A methionine sits in the middle of this binding site, presented by a helix and flanked by hydrophobic and polar neighbours. The target is the carrier domain of the nonribosomal peptide synthetase ungA' from Aspergillus campestris, and its partner is an 82-residue helical minibinder.

Target: LPRTEVEMQLQQLWAEVLNIDPQQIGAHDSFFSLGGDSISAMQLSAKSRSAGLRVTVPDIFKLATIAGLAPSAASQA

Starting binder: SDAERERRAEELLRRLAAAAGVPLERLRQAYRVARELYEGHPDLVRDTFRDDPEFMSPVHGVIVYAAMGEFEAALRRVEALE

Folding the sequences together gives this model.
Amino acid sequence: LPRTEVEMQLQQLWAEVLNIDPQQIGAHDSFFSLGGDSISAMQLSAKSRSAGLRVTVPDIFKLATIAGLAPSAASQA
Amino acid sequence: SDAERERRAEELLRRLAAAAGVPLERLRQAYRVARELYEGHPDLVRDTFRDDPEFMSPVHGVIVYAAMGEFEAALRRVEALE
């Protein structure tokens, strides 16, 4: 499914930025509850852009979760 | 020069650690990440500050200004915390 594929891509990117096991990242876990901050949010945005996904820092702060970010990220893929 | 830039950044990080009560090594790590971000994605870093300063704590703001080489702006923010 397209959203599930994007969610898996986001999961891997989050794991790289947060330096945690991707299997520990649920689609409804908050980026900030997993240890994210404003600098890591910029890292996530940069890595997502390089992977062809649209993830902006304001969206990370507003939506916070993979499930929340995936619809707009997919529209750029 | 790169060496002078890094010396200025280290001086700012030391003042920031004292002013904010944050371990210096954590600030050094955040600075290295911010430097890599700015070198690879300068638009993203500049646009984040321009569009929504609420996303930057005062501490992270100093670090990112220093990473951009904006030492006068970084210093003003450290002075505001002191």

Every structure and binding outcome here comes from computational prediction, not measurement. All changes are in the binder, and each mutant is compared with the working design, the best so far.

## A30→E and F55→G

A30, in helix 2, grazes target I39, while loop residue F55 lies against target V57, P58 and F61. Think of this pair as a downgrade to predicted binding. No reliable docking emerges. Losing the ring plausibly uncovers a hydrophobic patch, though the glutamate may contribute.

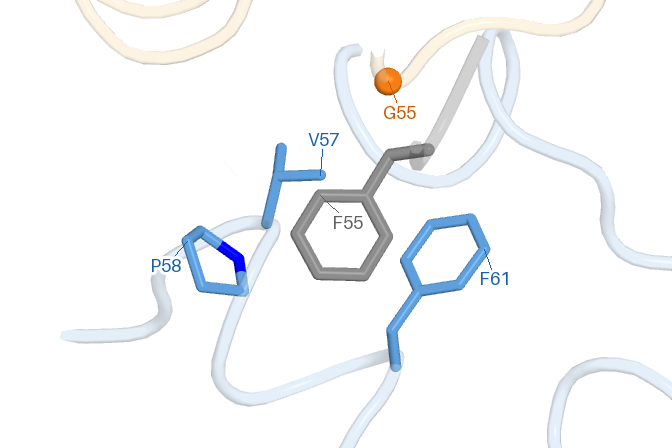
F55→G laid onto the earlier pose, with the old side chain gray, the new residue orange, and target V57, P58 and F61 blue. Dashes in these pictures mark polar contacts in a single prediction; the text counts only contacts that most of the models share.

## M56→F and H60→N

Consider loop residue M56, which touches target M42, and H60 in helix 4, which contacts target D37 and I39 and hydrogen-bonds to S38. With both changed, predicted affinity rises sharply, and this becomes the working design.

F56 covers target S38 and M42, N60 hydrogen-bonds to target D37 and S38 while still touching I39, and binder V45 now reaches M42. Broader packing and better polar pairing may both help.

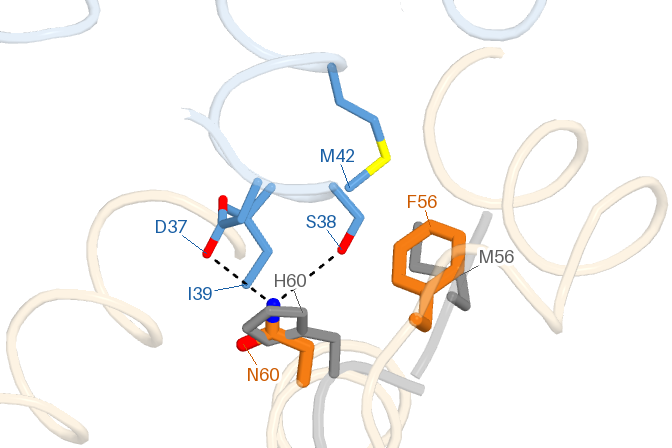
H60→N and M56→F beside target D37, S38, I39 and M42.

## D47→R and F55→Y

D47, in helix 3, has no lasting partner; F55 covers target V57, P58 and F61. Upon these changes, the complex is predicted to form far less readily. Without a dependable pose, we cannot tell whether the charge reversal or the added hydroxyl is responsible.

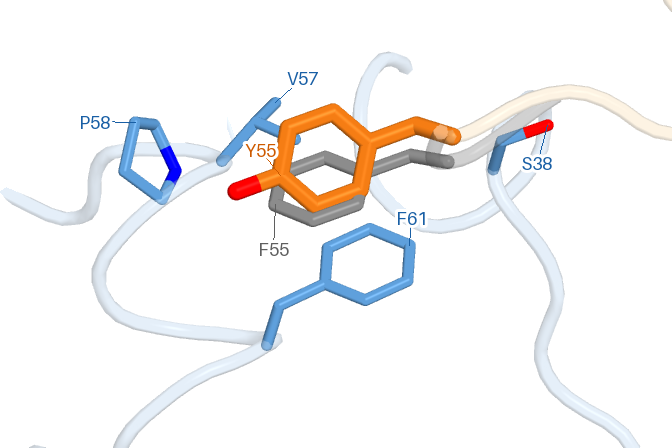
F55→Y laid onto the earlier pose, with target S38, V57, P58 and F61.

## H41→W and T48→L

Loop residue H41 rests on target A46, and T48, in helix 3, on target M42 and V57. Basically, this pair pushes modelled binding steeply downward. The binder finds no convincing placement, perhaps because one or both larger side chains cannot fit.

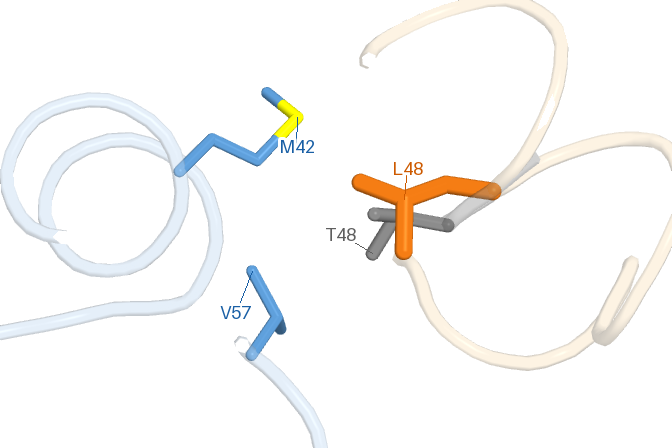
T48→L beside target M42 and V57.

## L27→A and N60→M

L27, in helix 2, makes no regular target contact, whereas N60 hydrogen-bonds to target D37 and S38. Carrying both changes, the binder is predicted to be much weaker, and its pose is uncertain. Methionine cannot replace the amide's hydrogen bonds, although trimming L27 could also loosen the binder's fold.

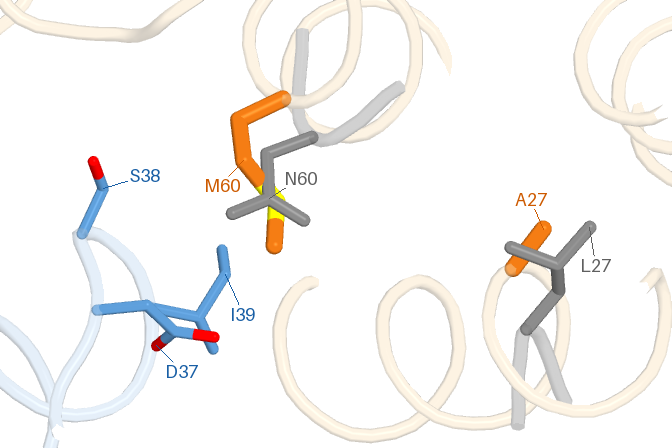
N60→M and L27→A, with target D37, S38 and I39.

## L37→V and E79→R

L37, in helix 2, meets target M42 and Q43; E79, in helix 5, has no steady target partner. This mutant is predicted to bind about as well as the working design, which stays. Valine keeps both contacts, so it seems large enough. Binder D43 and L44 pick up target R49, while binder T48 leaves M42.

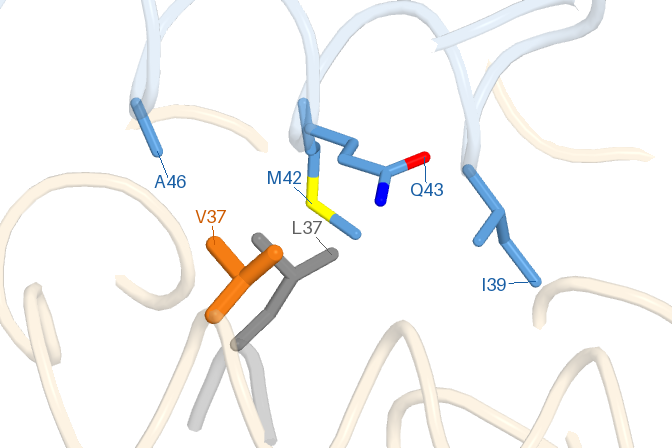
L37→V beside target I39, M42, Q43 and A46.

## D52→F

Loop residue D52 only brushes target P58. Think of this change as an upgrade to predicted binding, and it is carried forward. F52 now sits against the proline, whose nonpolar ring probably suits an aromatic face better than a carboxylate that prefers water.

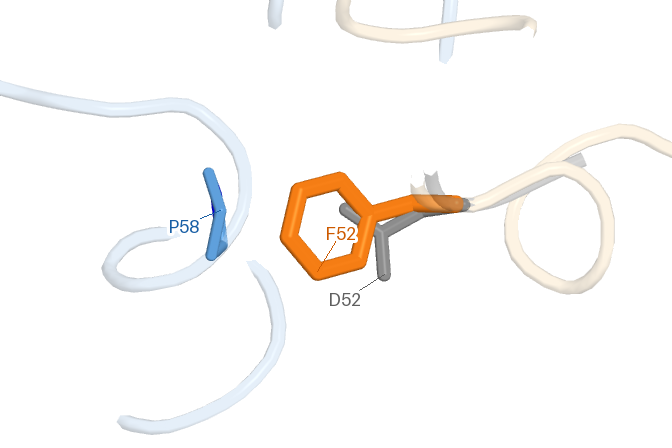
D52→F beside target P58.

## V33→L

Consider V33, in helix 2, which leans on target I39 and Q43. With leucine there, computed affinity is neither appreciably raised nor lowered, so valine stays. The partners are the same, and the extra carbon apparently buries little more.

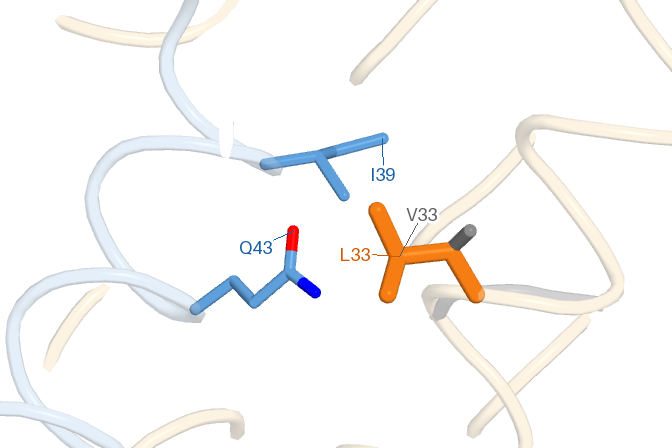
V33→L beside target I39 and Q43.

## T48→V and I63→F

T48 contacts target M42 and V57, and I63, in helix 4, skims target I39. Upon these changes, the modelled complex forms less readily. V48 keeps both partners, but F63 has no stable contact and binder L44 slips off target M42. The ring may disturb packing, or the threonine hydroxyl may matter.

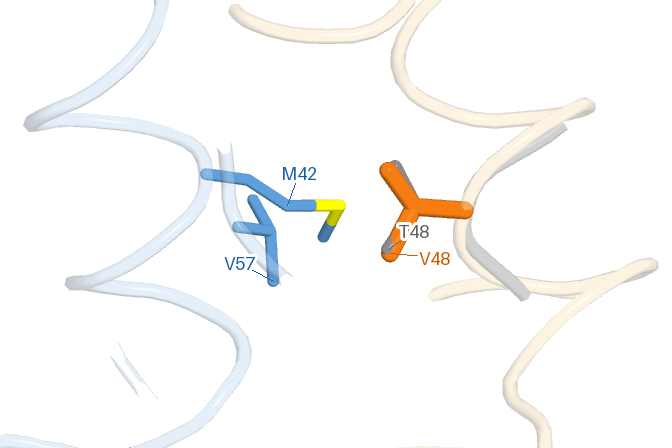
T48→V beside target M42 and V57.

## V33→Q

V33 again starts against target I39 and Q43. Basically, glutamine pushes predicted binding nowhere, and it is not kept. It touches both residues only lightly, suggesting that close packing here contributes little.

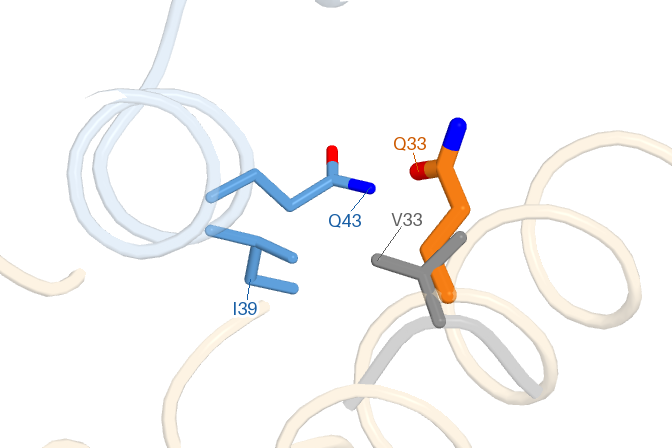
V33→Q beside target I39 and Q43.

## L37→A and L44→T

L37 contacts target M42 and Q43, while L44, in helix 3, spans target M42, S45 and A46. Carrying both changes, the binder is expected to be far weaker.

A37 scarcely reaches the target, T44 hydrogen-bonds to target R49 instead of packing, and binder T48 loses target M42. Binder H41 gains a hydrogen bond to target S50, and binder V64 meets M42, but these apparently cannot replace two leucines' worth of hydrophobic burial.

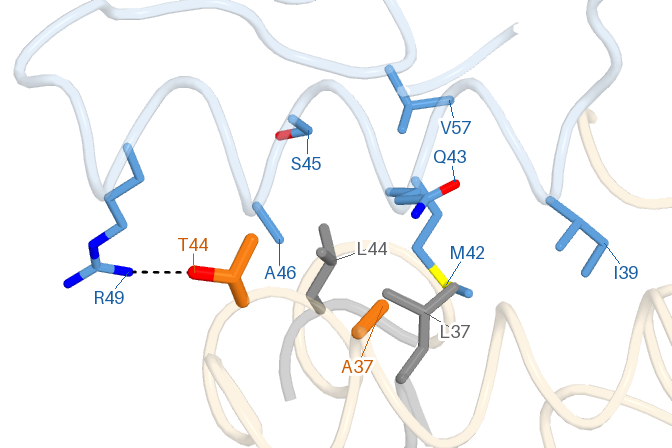
L44→T and L37→A beside target I39, M42, Q43, S45, A46, R49 and V57.

## A30→K and L37→V

A30 hardly reaches target I39, and L37 lies on target M42 and Q43. This mutant is a better predicted binder than the working design, and replaces it.

K30 forms a salt bridge with target D37 and lies along I39, while V37 keeps leucine's partners. Target R49 gains a hydrogen bond with binder H41 and a salt bridge with binder D43, and the F55 backbone hydrogen-bonds to target S38. Since L37→V is neutral in its earlier pairing, lysine is the likelier contributor, though it is not tested alone.

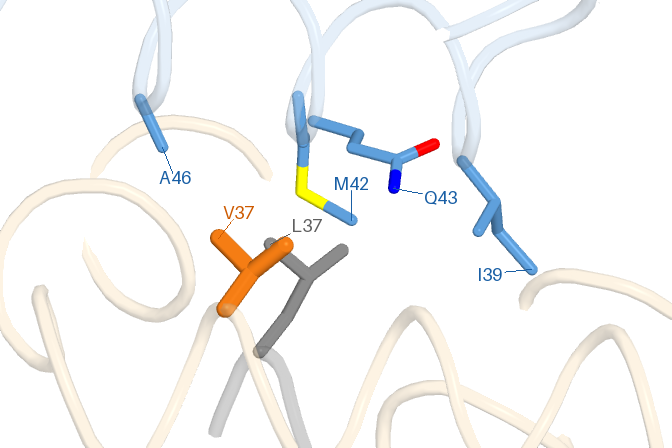
L37→V beside target I39, M42, Q43 and A46.

## A34→S and D43→G

A34, in helix 2, grazes target I39; D43, in helix 3, pairs with target R49. Think of these changes as neutral for predicted binding; neither is kept. S34 still only grazes, and glycine removes the salt bridge, which may be worth little because water competes for both charges.

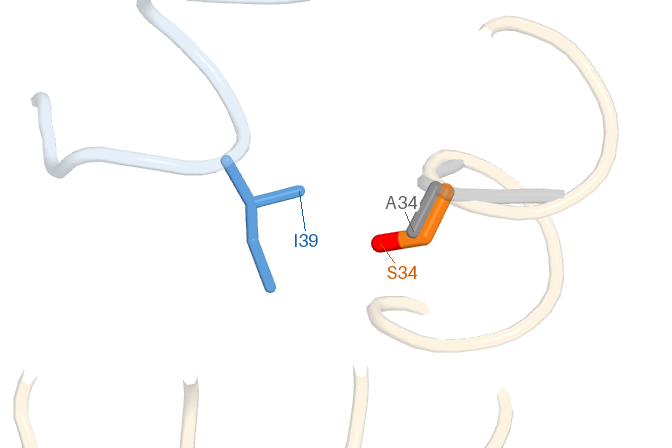
A34→S beside target I39.

## L44→V and F55→Y

Consider L44, which spans target M42, S45, A46 and R49, and F55, on target V57, P58 and F61. With both changed, predicted affinity holds about level, and the working design stands.

V44 retains only M42, and Y55 covers the same patch as before. The hydrogen bonds from binder 55 and 41 to target S38 and R49 disappear, seemingly at little cost. Tyrosine's acceptance here casts suspicion on D47→R earlier, though the background differs.

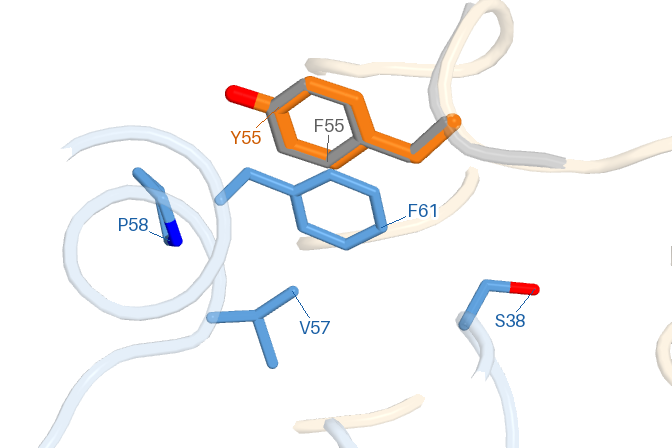
F55→Y beside target S38, V57, P58 and F61.

## F52→W and N60→V

F52 rests on target P58, and N60 bonds to target D37 and S38. Upon these changes, the complex is expected to form less readily. W52 keeps the proline, and V60 and A34 touch target I39, but N60's hydrogen bonds vanish, as do both polar links to target R49. Losing the amide is the more plausible cause.

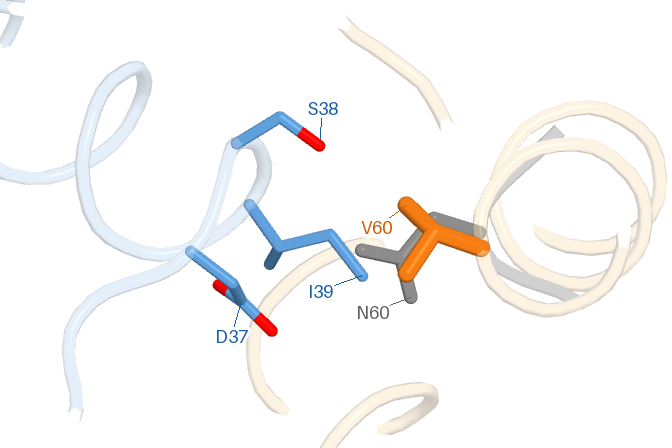
N60→V beside target D37, S38 and I39.

## V45→M

V45, in helix 3, touches target M42. Basically, methionine leaves computed binding about where it is, so valine remains. M45 holds that contact while binder H41 and D43 lose their polar links to target R49, again suggesting those links are dispensable.

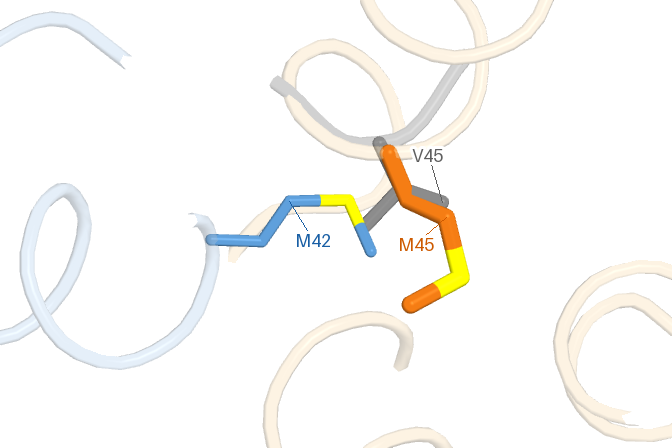
V45→M beside target M42.

## L44→A and F56→K

L44 covers target M42, S45, A46 and R49, and F56 covers target S38 and M42. Carrying these changes, the binder is much weaker in the prediction. A44 merely brushes R49, K56 finds no lasting partner, and binder D43 loses its salt bridge. Binder F55 shifts from target P58 toward S38 and M42, and binder F52 reaches target F61. Stripping two hydrophobic groups from M42 probably outweighs this rearrangement.

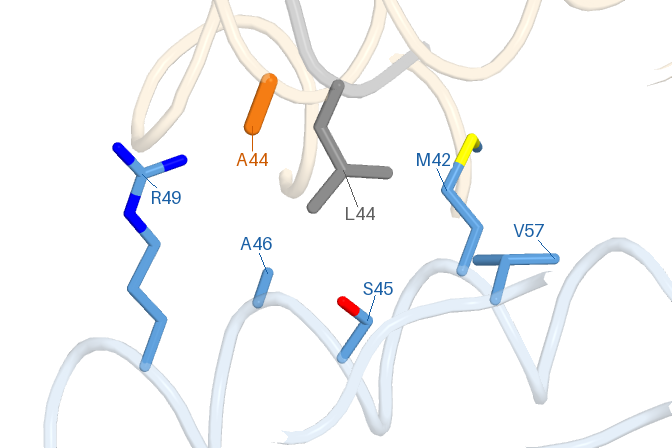
L44→A beside target M42, S45, A46, R49 and V57.

## A34→W and V37→N

A34 lightly touches target I39, and V37 meets target M42 and Q43. This mutant is a far worse predicted binder than the working design, with no trustworthy pose. Tryptophan may crowd the interface, or asparagine may be too polar beside the methionine.

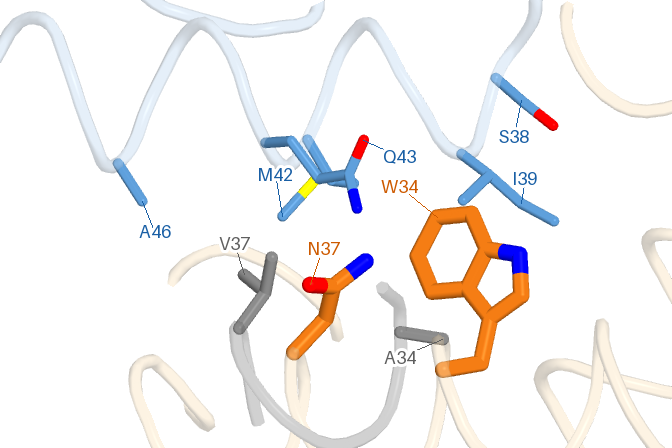
V37→N and A34→W beside target S38, I39, M42, Q43 and A46.

## V33→L and L44→Y

V33 contacts target I39 and Q43; L44 lies across target M42, S45, A46 and R49. Think of this pair as a large downgrade to predicted binding.

L33 keeps its partners. Y44 leaves M42, rests on target S45 and hydrogen-bonds to it and to the target's V57 backbone, while binder D43 loses its salt bridge. Because V33→L alone is neutral earlier, tyrosine is the likely cause, probably too long to sit where leucine does.

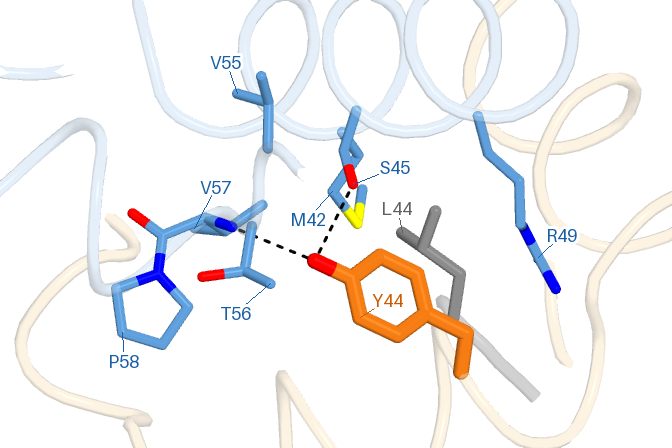
L44→Y beside target M42, S45, R49, V55, T56, V57 and P58.

## What the target wants

The best design overall carries A30→K, L37→V, D52→F, M56→F and H60→N. It has a confidently modelled interface and is predicted to bind far better than the start.

Final binder: SDAERERRAEELLRRLAAAAGVPLERLRQKYRVAREVYEGHPDLVRDTFRDFPEFFSPVNGVIVYAAMGEFEAALRRVEALE

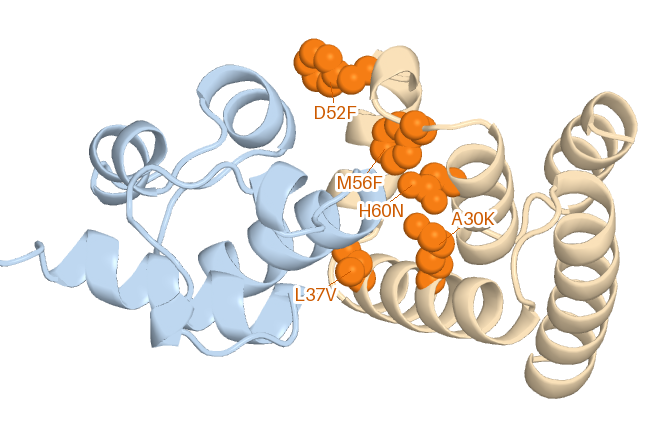
The final complex, with the target pale blue, the binder pale orange and side chains that differ from the start as orange spheres.

The predictions favor a hydrophobic collar around target M42, with leucine or valine at binder positions 37 and 44, valine or methionine at 45, and phenylalanine at 56. Beside it, aromatic rings at binder 52 and 55 cover the target's V57, P58 and F61 patch. At the polar edge, they favor asparagine at binder 60 to hydrogen-bond with target D37 and S38, and lysine at binder 30 to pair with D37.

Binder position 33 is forgiving, and the polar links to target R49 appear optional. Although most of the evidence comes from paired changes, the predictions argue against making the collar very small or polar, removing the ring at binder 55, putting a nonpolar residue at 60, or adding bulk at 34, 41, 44, 48 or 63.